Client: Which surface of NirD, the small subunit of nitrite reductase, does this nanobody cover?

Target: MMWKNICKASELDQDQGVSVTVEGKEIGVFLVDEKPYAIADICPHAYARLSQGFVDGDTVECPLHEAVFEIKTGKCTKGPGSDVTIYPIQIVDGQVQIQL

Starting nanobody: EVQLVESGGGLVQPGGSLRLSCAASGVTLPVLAYGWFRQAPGKGREFVATHIIDGGGDRTNYADSVKGRFTISRDNAGNSVYLQMNSLRAEDTAVYYCLFNIRPSPGSGVGDLYWGQGTQVTVSS

Predicted starting complex, target first:
């Protein structure tokens, strides 16, 4: 398992996710309490990106309907649907890194 | 370029009504969904209503806080989206944003969101 650089840490924001594509996978990257988290970016209920969703602390709401996901765990806590995949993530020397 | 312009906001008394409009221009690729979100001062963005353009099921979603009071609609040409807001309450005070989810290419299975500058709704005695 190898760490892959996906973006600069300076691109992350506590109020908005960042969308990246790595090896054909679409991933939403978020900051919660200054720590990075990575979840699958595609809402399983609609054709929307969770990285464009409505962040509220440690949750993100799908922008197209009422699904709410815990950013740290990928767990769907509101709405009819599946959890999203989470990915190991870290920041090293200003680079955000992920394992797929 | 995609541009969305919201209008129709204003000051209204509790129990009153407003109709918000959203004019879309520069939309050349398929629209997957349209809707509204809002942001009250000092709060995060909040889902209000969406209509998802697909082939099945109930495709219109409302936040629990607005169900039965708000109705989303679209004109026949698809260039304008509306939000009819009835029985307005003080907690509906916010900037309201129109959103469109638009495919970035004809074959894309996911859309990108666009929204405008917002229109202020103030519900106050």
């Amino acid at each position: 398992m190898m760490w892959k650089n996906i973006c600069k840490a300076s691109e992350l924001d506590q109020d908005q996710g960042v969308s990246v594509t790595v090896e054909g996978k679409e991933i939403g990257v978020f900051l919660v309490d200054e720590k990075p988290y990575a979840i699958a970016d595609i809402c399983p209920h609609a054709y929307a990106r969770l990285s464009q969703g409505f962040v509220d602390g440690d949750t993100v709401e799908c922008p197209l309907h009422e699904a709410v996901f815990e950013i740290k765990t990928g767990k769907c806590t509101k709405g009819p649907g599946s959890d999203v995949t989470i990915y190991p993530i870290q920041i090293v020397d200003g680079q955000v890194q992920i394992q797929l | 370029e995609v541009q969305l312009v919201e209008s129709g906001g204003g000051l209204v008394q509790p129990g009153g009504s407003l109709r918000l409009s959203c004019a879309a221009s520069g939309v050349t690729l398929p629209v997957l969904a349209y809707g509204w979100f809002r942001q009250a001062p000092g709060k995060g963005r909040e889902f209000v209503a969406t209509h998802i353009i697909d082939g099945g099921g109930d495709r219109t979603n409302y936040a629990d806080s607005v169900k039965g009071r708000f109705t989303i609609s679209r004109d026949n040409a698809g260039n304008s989206v509306y939000l009819q807001m009835n029985s307005l309450r003080a907690e509906d005070t916010a900037v309201y944003y129109c959103l469109f989810n638009i495919r970035p290419s004809p074959g894309s299975g996911v859309g990108d969101l666009y929204w405008g500058q917002g229109t202020q709704v103030t519900v106050s005695s």

Consultant: A patch of strands and loops, including the target's Y47, R49, Q52, F54 and P63 to E66. Every structure and binding effect here is computed, not measured. Numbering runs sequentially along each chain, without an antibody scheme. Mutations are always in the binder, and the parent sequence is the best design so far.

Client: What does G111->T do in CDR3?

Consultant: G111 makes a backbone-to-backbone hydrogen bond with the target's Y47. The variant ranks lower. Threonine bonds to that backbone differently, while binder L32 and V110 lose packing, suggesting that a side chain displaces the loop.

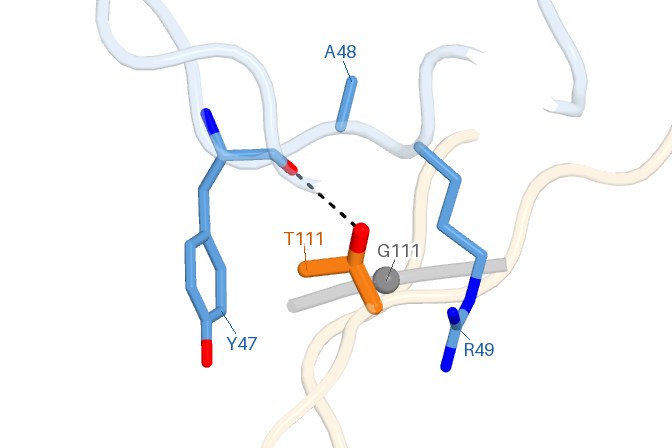
G111->T near target Y47, A48 and R49, with the old side chain gray, the new orange and the target blue. The close-ups each come from a single predicted structure, whose polar contacts are dashed; a bond that most other predictions lack is treated as absent in the text.

Client: And V110->M with L113->Y?

Consultant: V110 rests against target I42 and R49; L113 touches Q52 and P63, its backbone bonding to Q52. Predicted binding is far worse, with no reliable pose. Either larger side chain might crowd the interface.

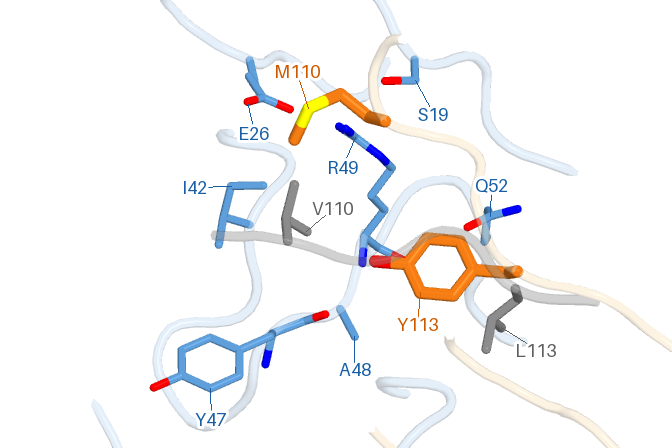
V110->M and L113->Y, overlaid on the parent pose, near target I42, R49 and Q52.

Client: What about G109->R?

Consultant: G109 only grazes target Y47. The ranking hardly moves. Arginine stays just as peripheral.

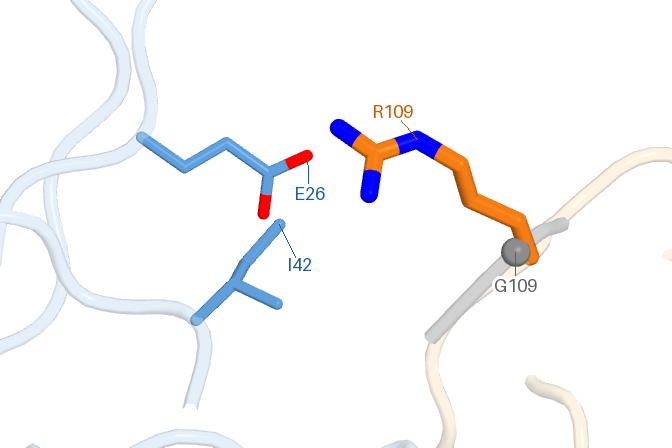
G109->R with target E26 and I42.

Client: How about I52->R, V110->G and L113->I together?

Consultant: I52, in CDR2, brushes target A46 and L64, while V110 and L113 pack as before. This ranks lower and yields no dependable pose. Removing valine's packing could contribute, but the mutations cannot be separated.

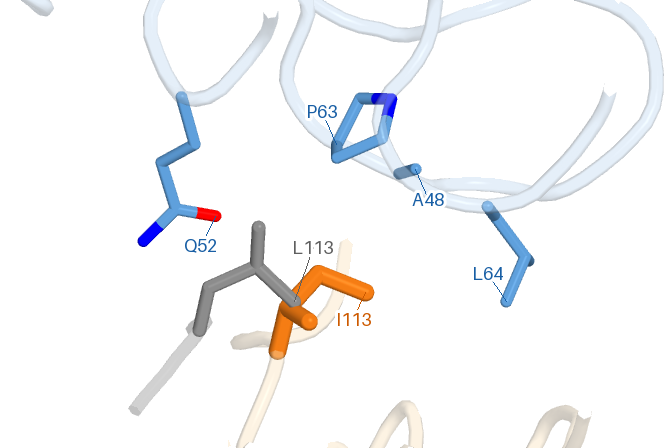
L113->I beside target Q52, P63 and L64.

Client: What happens with V110->I and D112->W?

Consultant: V110 lies on target I42 and R49, and D112 forms a salt bridge with R49. The modelled interaction gets stronger, making this the parent sequence. I110 keeps valine's partners, W112 spreads over target S19, R49 and Q52, and G111 gains a backbone bond to R49, though L32 loosens from Y47. Broader packing may outweigh the lost charge pair, but neither mutation is tested alone.

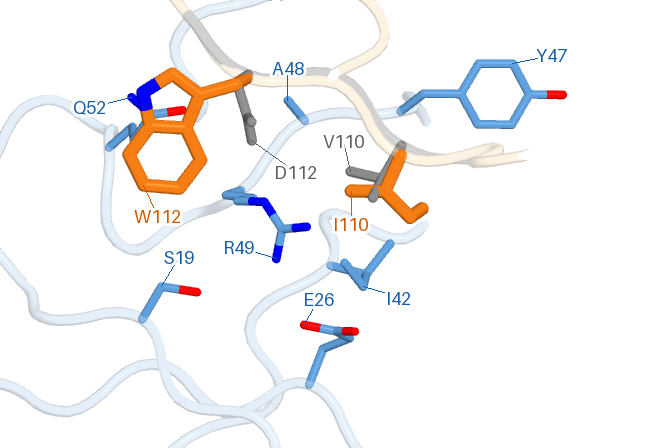
V110->I and D112->W around target S19, I42, R49 and Q52.

Client: Take L32->Y, I52->L and G111->L.

Consultant: L32, in CDR1, now skims target Y47, I52 brushes A46 and L64, and G111 bonds to Y47 and R49. The trial ranks far lower. Y32 and L52 pack more closely, but the backbone bond to Y47 disappears. So do binder I110's contact with I42 and binder R59's bond to the H45 backbone. Losing glycine is a plausible cause.

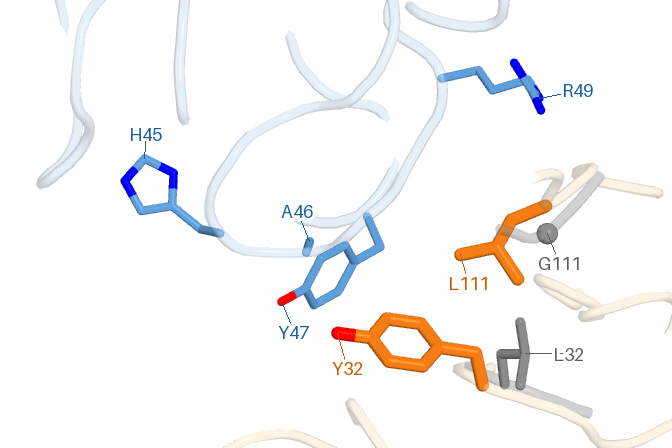
G111->L and L32->Y near target A46, Y47 and R49.

Client: Does G109->R behave differently in this parent?

Consultant: G109 still has only slight contact with target Y47. Predicted binding is essentially unchanged, and arginine again finds no firm partner.

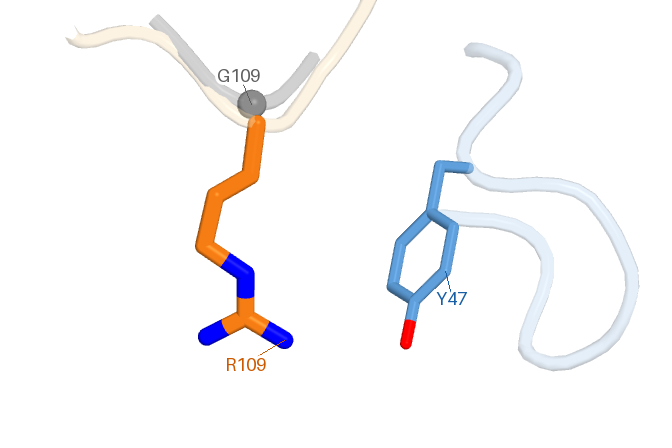
G109->R beside target Y47.

Client: And G109->V with L113->N?

Consultant: G109 is at the edge, whereas L113 sits against target Q52 and P63. The modelled interaction becomes far weaker, and the pose is uncertain. Polar asparagine may be a poor replacement for leucine against proline, though valine could contribute.

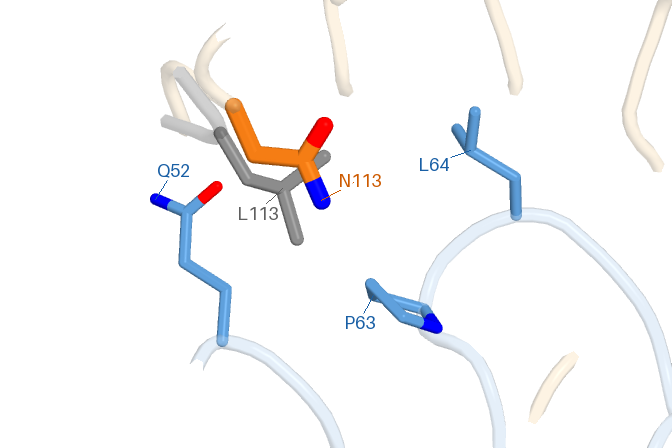
L113->N near target Q52, P63 and L64.

Client: What of L99->M, G109->S and G111->N?

Consultant: In CDR3, L99 lightly touches target P63 and L64, G109 grazes Y47, and G111 bonds to Y47 and R49. The combination is predicted to bind far worse. No trustworthy pose emerges, although earlier trials cast suspicion on replacing G111.

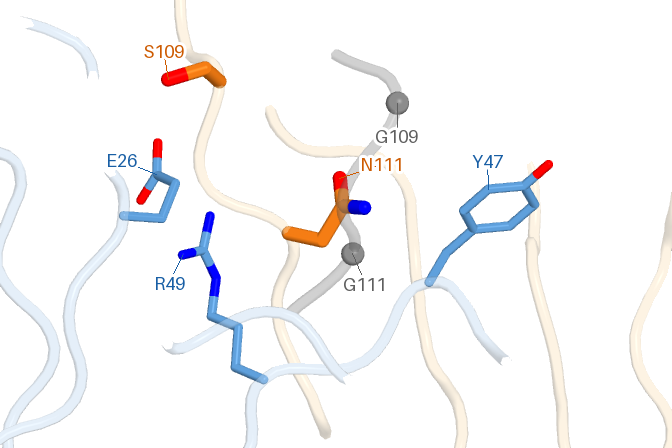
G111->N and G109->S, overlaid on the parent pose, near target Y47 and R49.

Client: Suppose we combine I110->V and G111->Y.

Consultant: I110 covers target I42 and R49, next to glycine's backbone bonds. The pair ranks lower. Y111 packs against target Y47 and keeps the R49 bond, but loses the backbone pairing with Y47. V110 scarcely reaches R49, and binder R59 releases H45. Aromatic contact apparently cannot repay those losses.

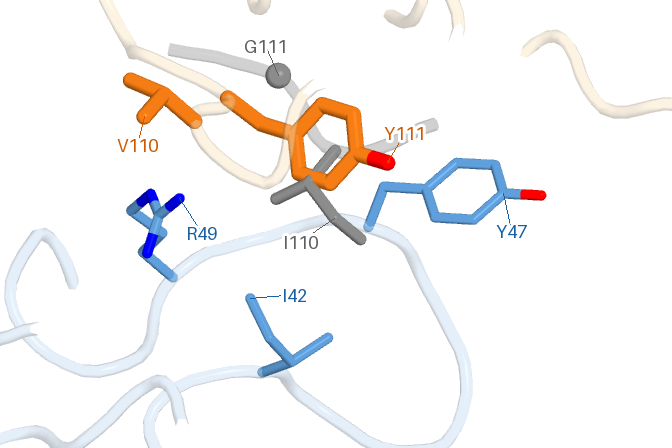
I110->V and G111->Y near target I42, Y47 and R49, with the parent overlaid on the new pose.

Client: What about A33->K and R59->Y?

Consultant: A33, in CDR1, sits against target L64; R59, in CDR2, bonds to the H45 backbone. Binding is predicted to be far worse, with no settled pose. A long, charged lysine may not fit against leucine, and tyrosine may forfeit arginine's bond.

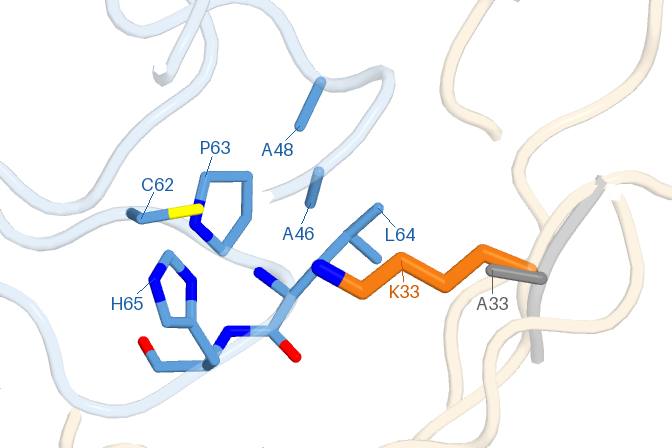
A33->K, overlaid on the parent pose, near target P63, L64 and H65.

Client: And L32->W with G111->Q?

Consultant: L32 skims target Y47, and G111 holds Y47 and R49 through its backbone. This ranks far lower. Without a credible pose, crowding around Y47 is only a guess.

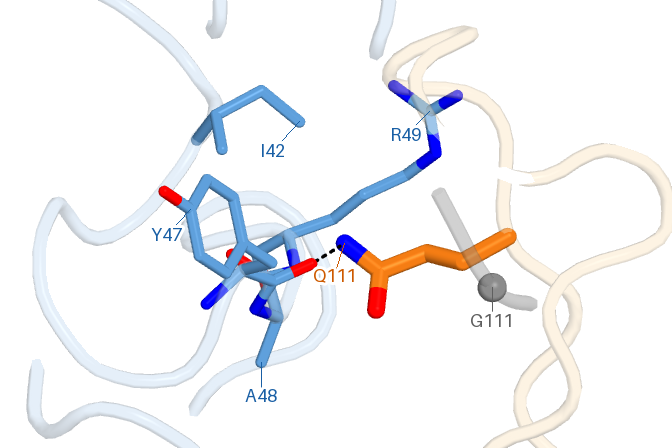
G111->Q near target Y47, A48 and R49.

Client: How does P104->D fare?

Consultant: P104, in CDR3, has no lasting target contact. The variant is predicted to bind better and becomes the parent sequence. D104 forms a salt bridge with target R49, probably restoring the charge pairing given up at position 112 while tryptophan stays in place.

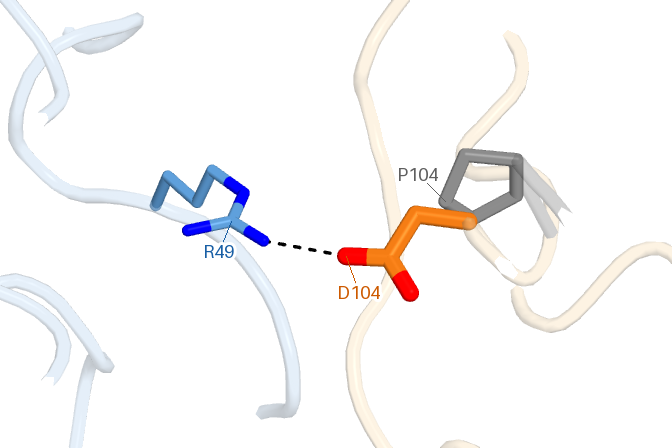
P104->D with target R49.

Client: What about G109->S alone?

Consultant: G109 remains at the fringe of target Y47. The ranking stays about level. Serine makes equally little contact, which fits a tolerant position.

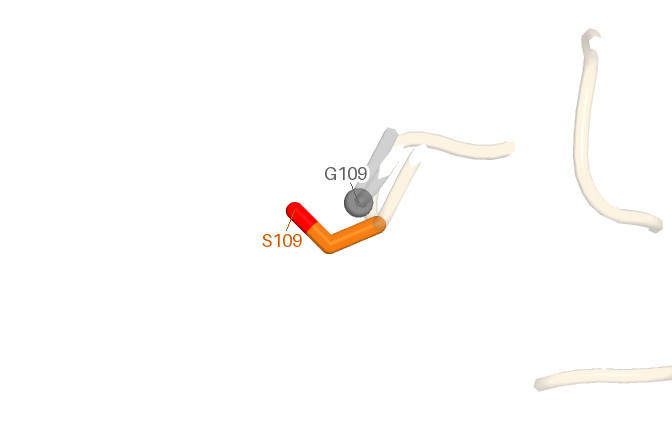
G109->S, with no target residue close enough to draw.

Client: And D54->M, L99->Y and G109->R?

Consultant: D54, in CDR2, has no steady partner, L99 lightly touches target P63 and L64, and G109 grazes Y47. The modelled interaction strengthens, so all three carry forward. Y99 hydrogen-bonds to the P63 backbone, which leucine's side chain cannot do, while M54 and R109 gain no contacts. Binder I52 settles onto L64 and E66 as binder F47 moves from them to target F54, and binder T50 loses its bond to L64. Tyrosine is the likeliest contributor, but it is not isolated.

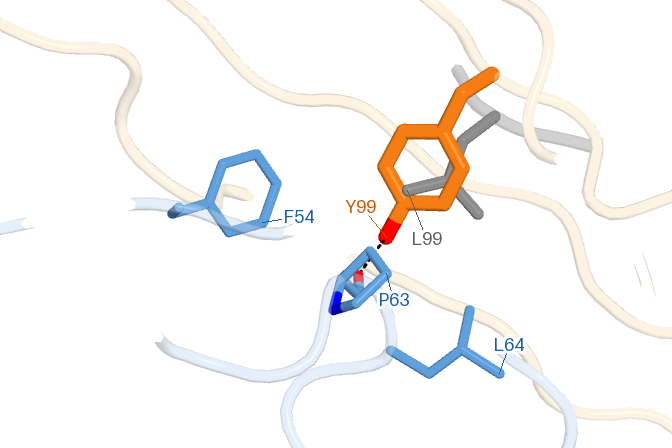
L99->Y near target F54, P63 and L64.

Client: What do G111->W and W112->S do?

Consultant: G111 bonds to target Y47 and R49, and W112 covers S19, R49 and Q52. The design ranks far lower, its placement unresolved. Bulk at 111 and lost packing at 112 could both matter.

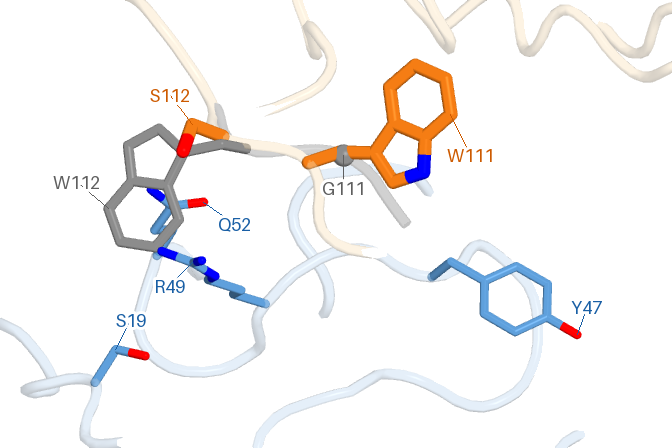
G111->W and W112->S around target S19, Y47, R49 and Q52.

Client: And L113->P?

Consultant: L113 packs against target Q52 and P63, with a backbone bond to Q52. The modelled interaction is far weaker. Proline still touches Q52 but loses the bond and the P63 contact, probably because it lacks a backbone NH and leucine's reach. New packing by binder T50 on H65 and Y99 on P63 does not compensate.

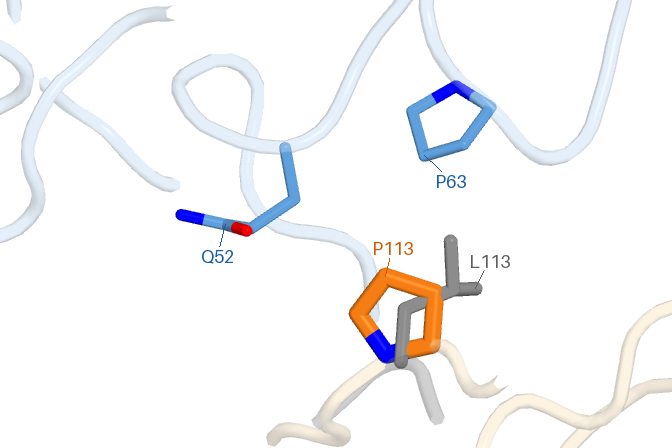
L113->P beside target Q52 and P63.

Client: Which design comes out best overall?

Consultant: The one carrying D54->M, L99->Y, P104->D, G109->R, V110->I and D112->W. It ranks far higher than the start, with a confidently predicted interface.

Final nanobody: EVQLVESGGGLVQPGGSLRLSCAASGVTLPVLAYGWFRQAPGKGREFVATHIIMGGGDRTNYADSVKGRFTISRDNAGNSVYLQMNSLRAEDTAVYYCYFNIRDSPGSRIGWLYWGQGTQVTVSS

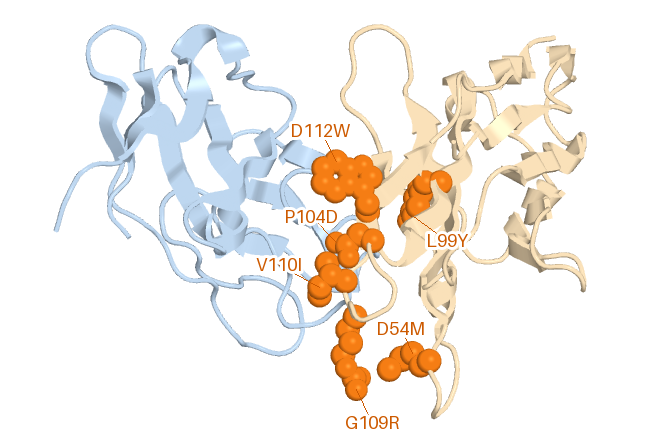
The final complex, with the target pale blue, the binder pale orange and mutated side chains as orange spheres.

Client: So what does this target want from a binder?

Consultant: The predictions favor a CDR3 lying closely along target Y47 to Q52. That means glycine at binder 111 for backbone pairing and leucine at 113 against Q52 and P63. Isoleucine at 110 and tryptophan at 112 are favored together, packing around target R49, while aspartate at 104 pairs with its charge despite lying near target E26.

Tyrosine at binder 99 offers a hydrogen bond to target P63, though its benefit is inferred from a combined trial. Binder F37, R45 and F47 cover target F54, and A33, T50 and I52 meet L64. Position 109 tolerates arginine or serine without predicted gain.

Avoid side chains at 111 and proline at 113. Other replacements at 113, and lysine at 33, also look risky, although they appear only alongside other mutations.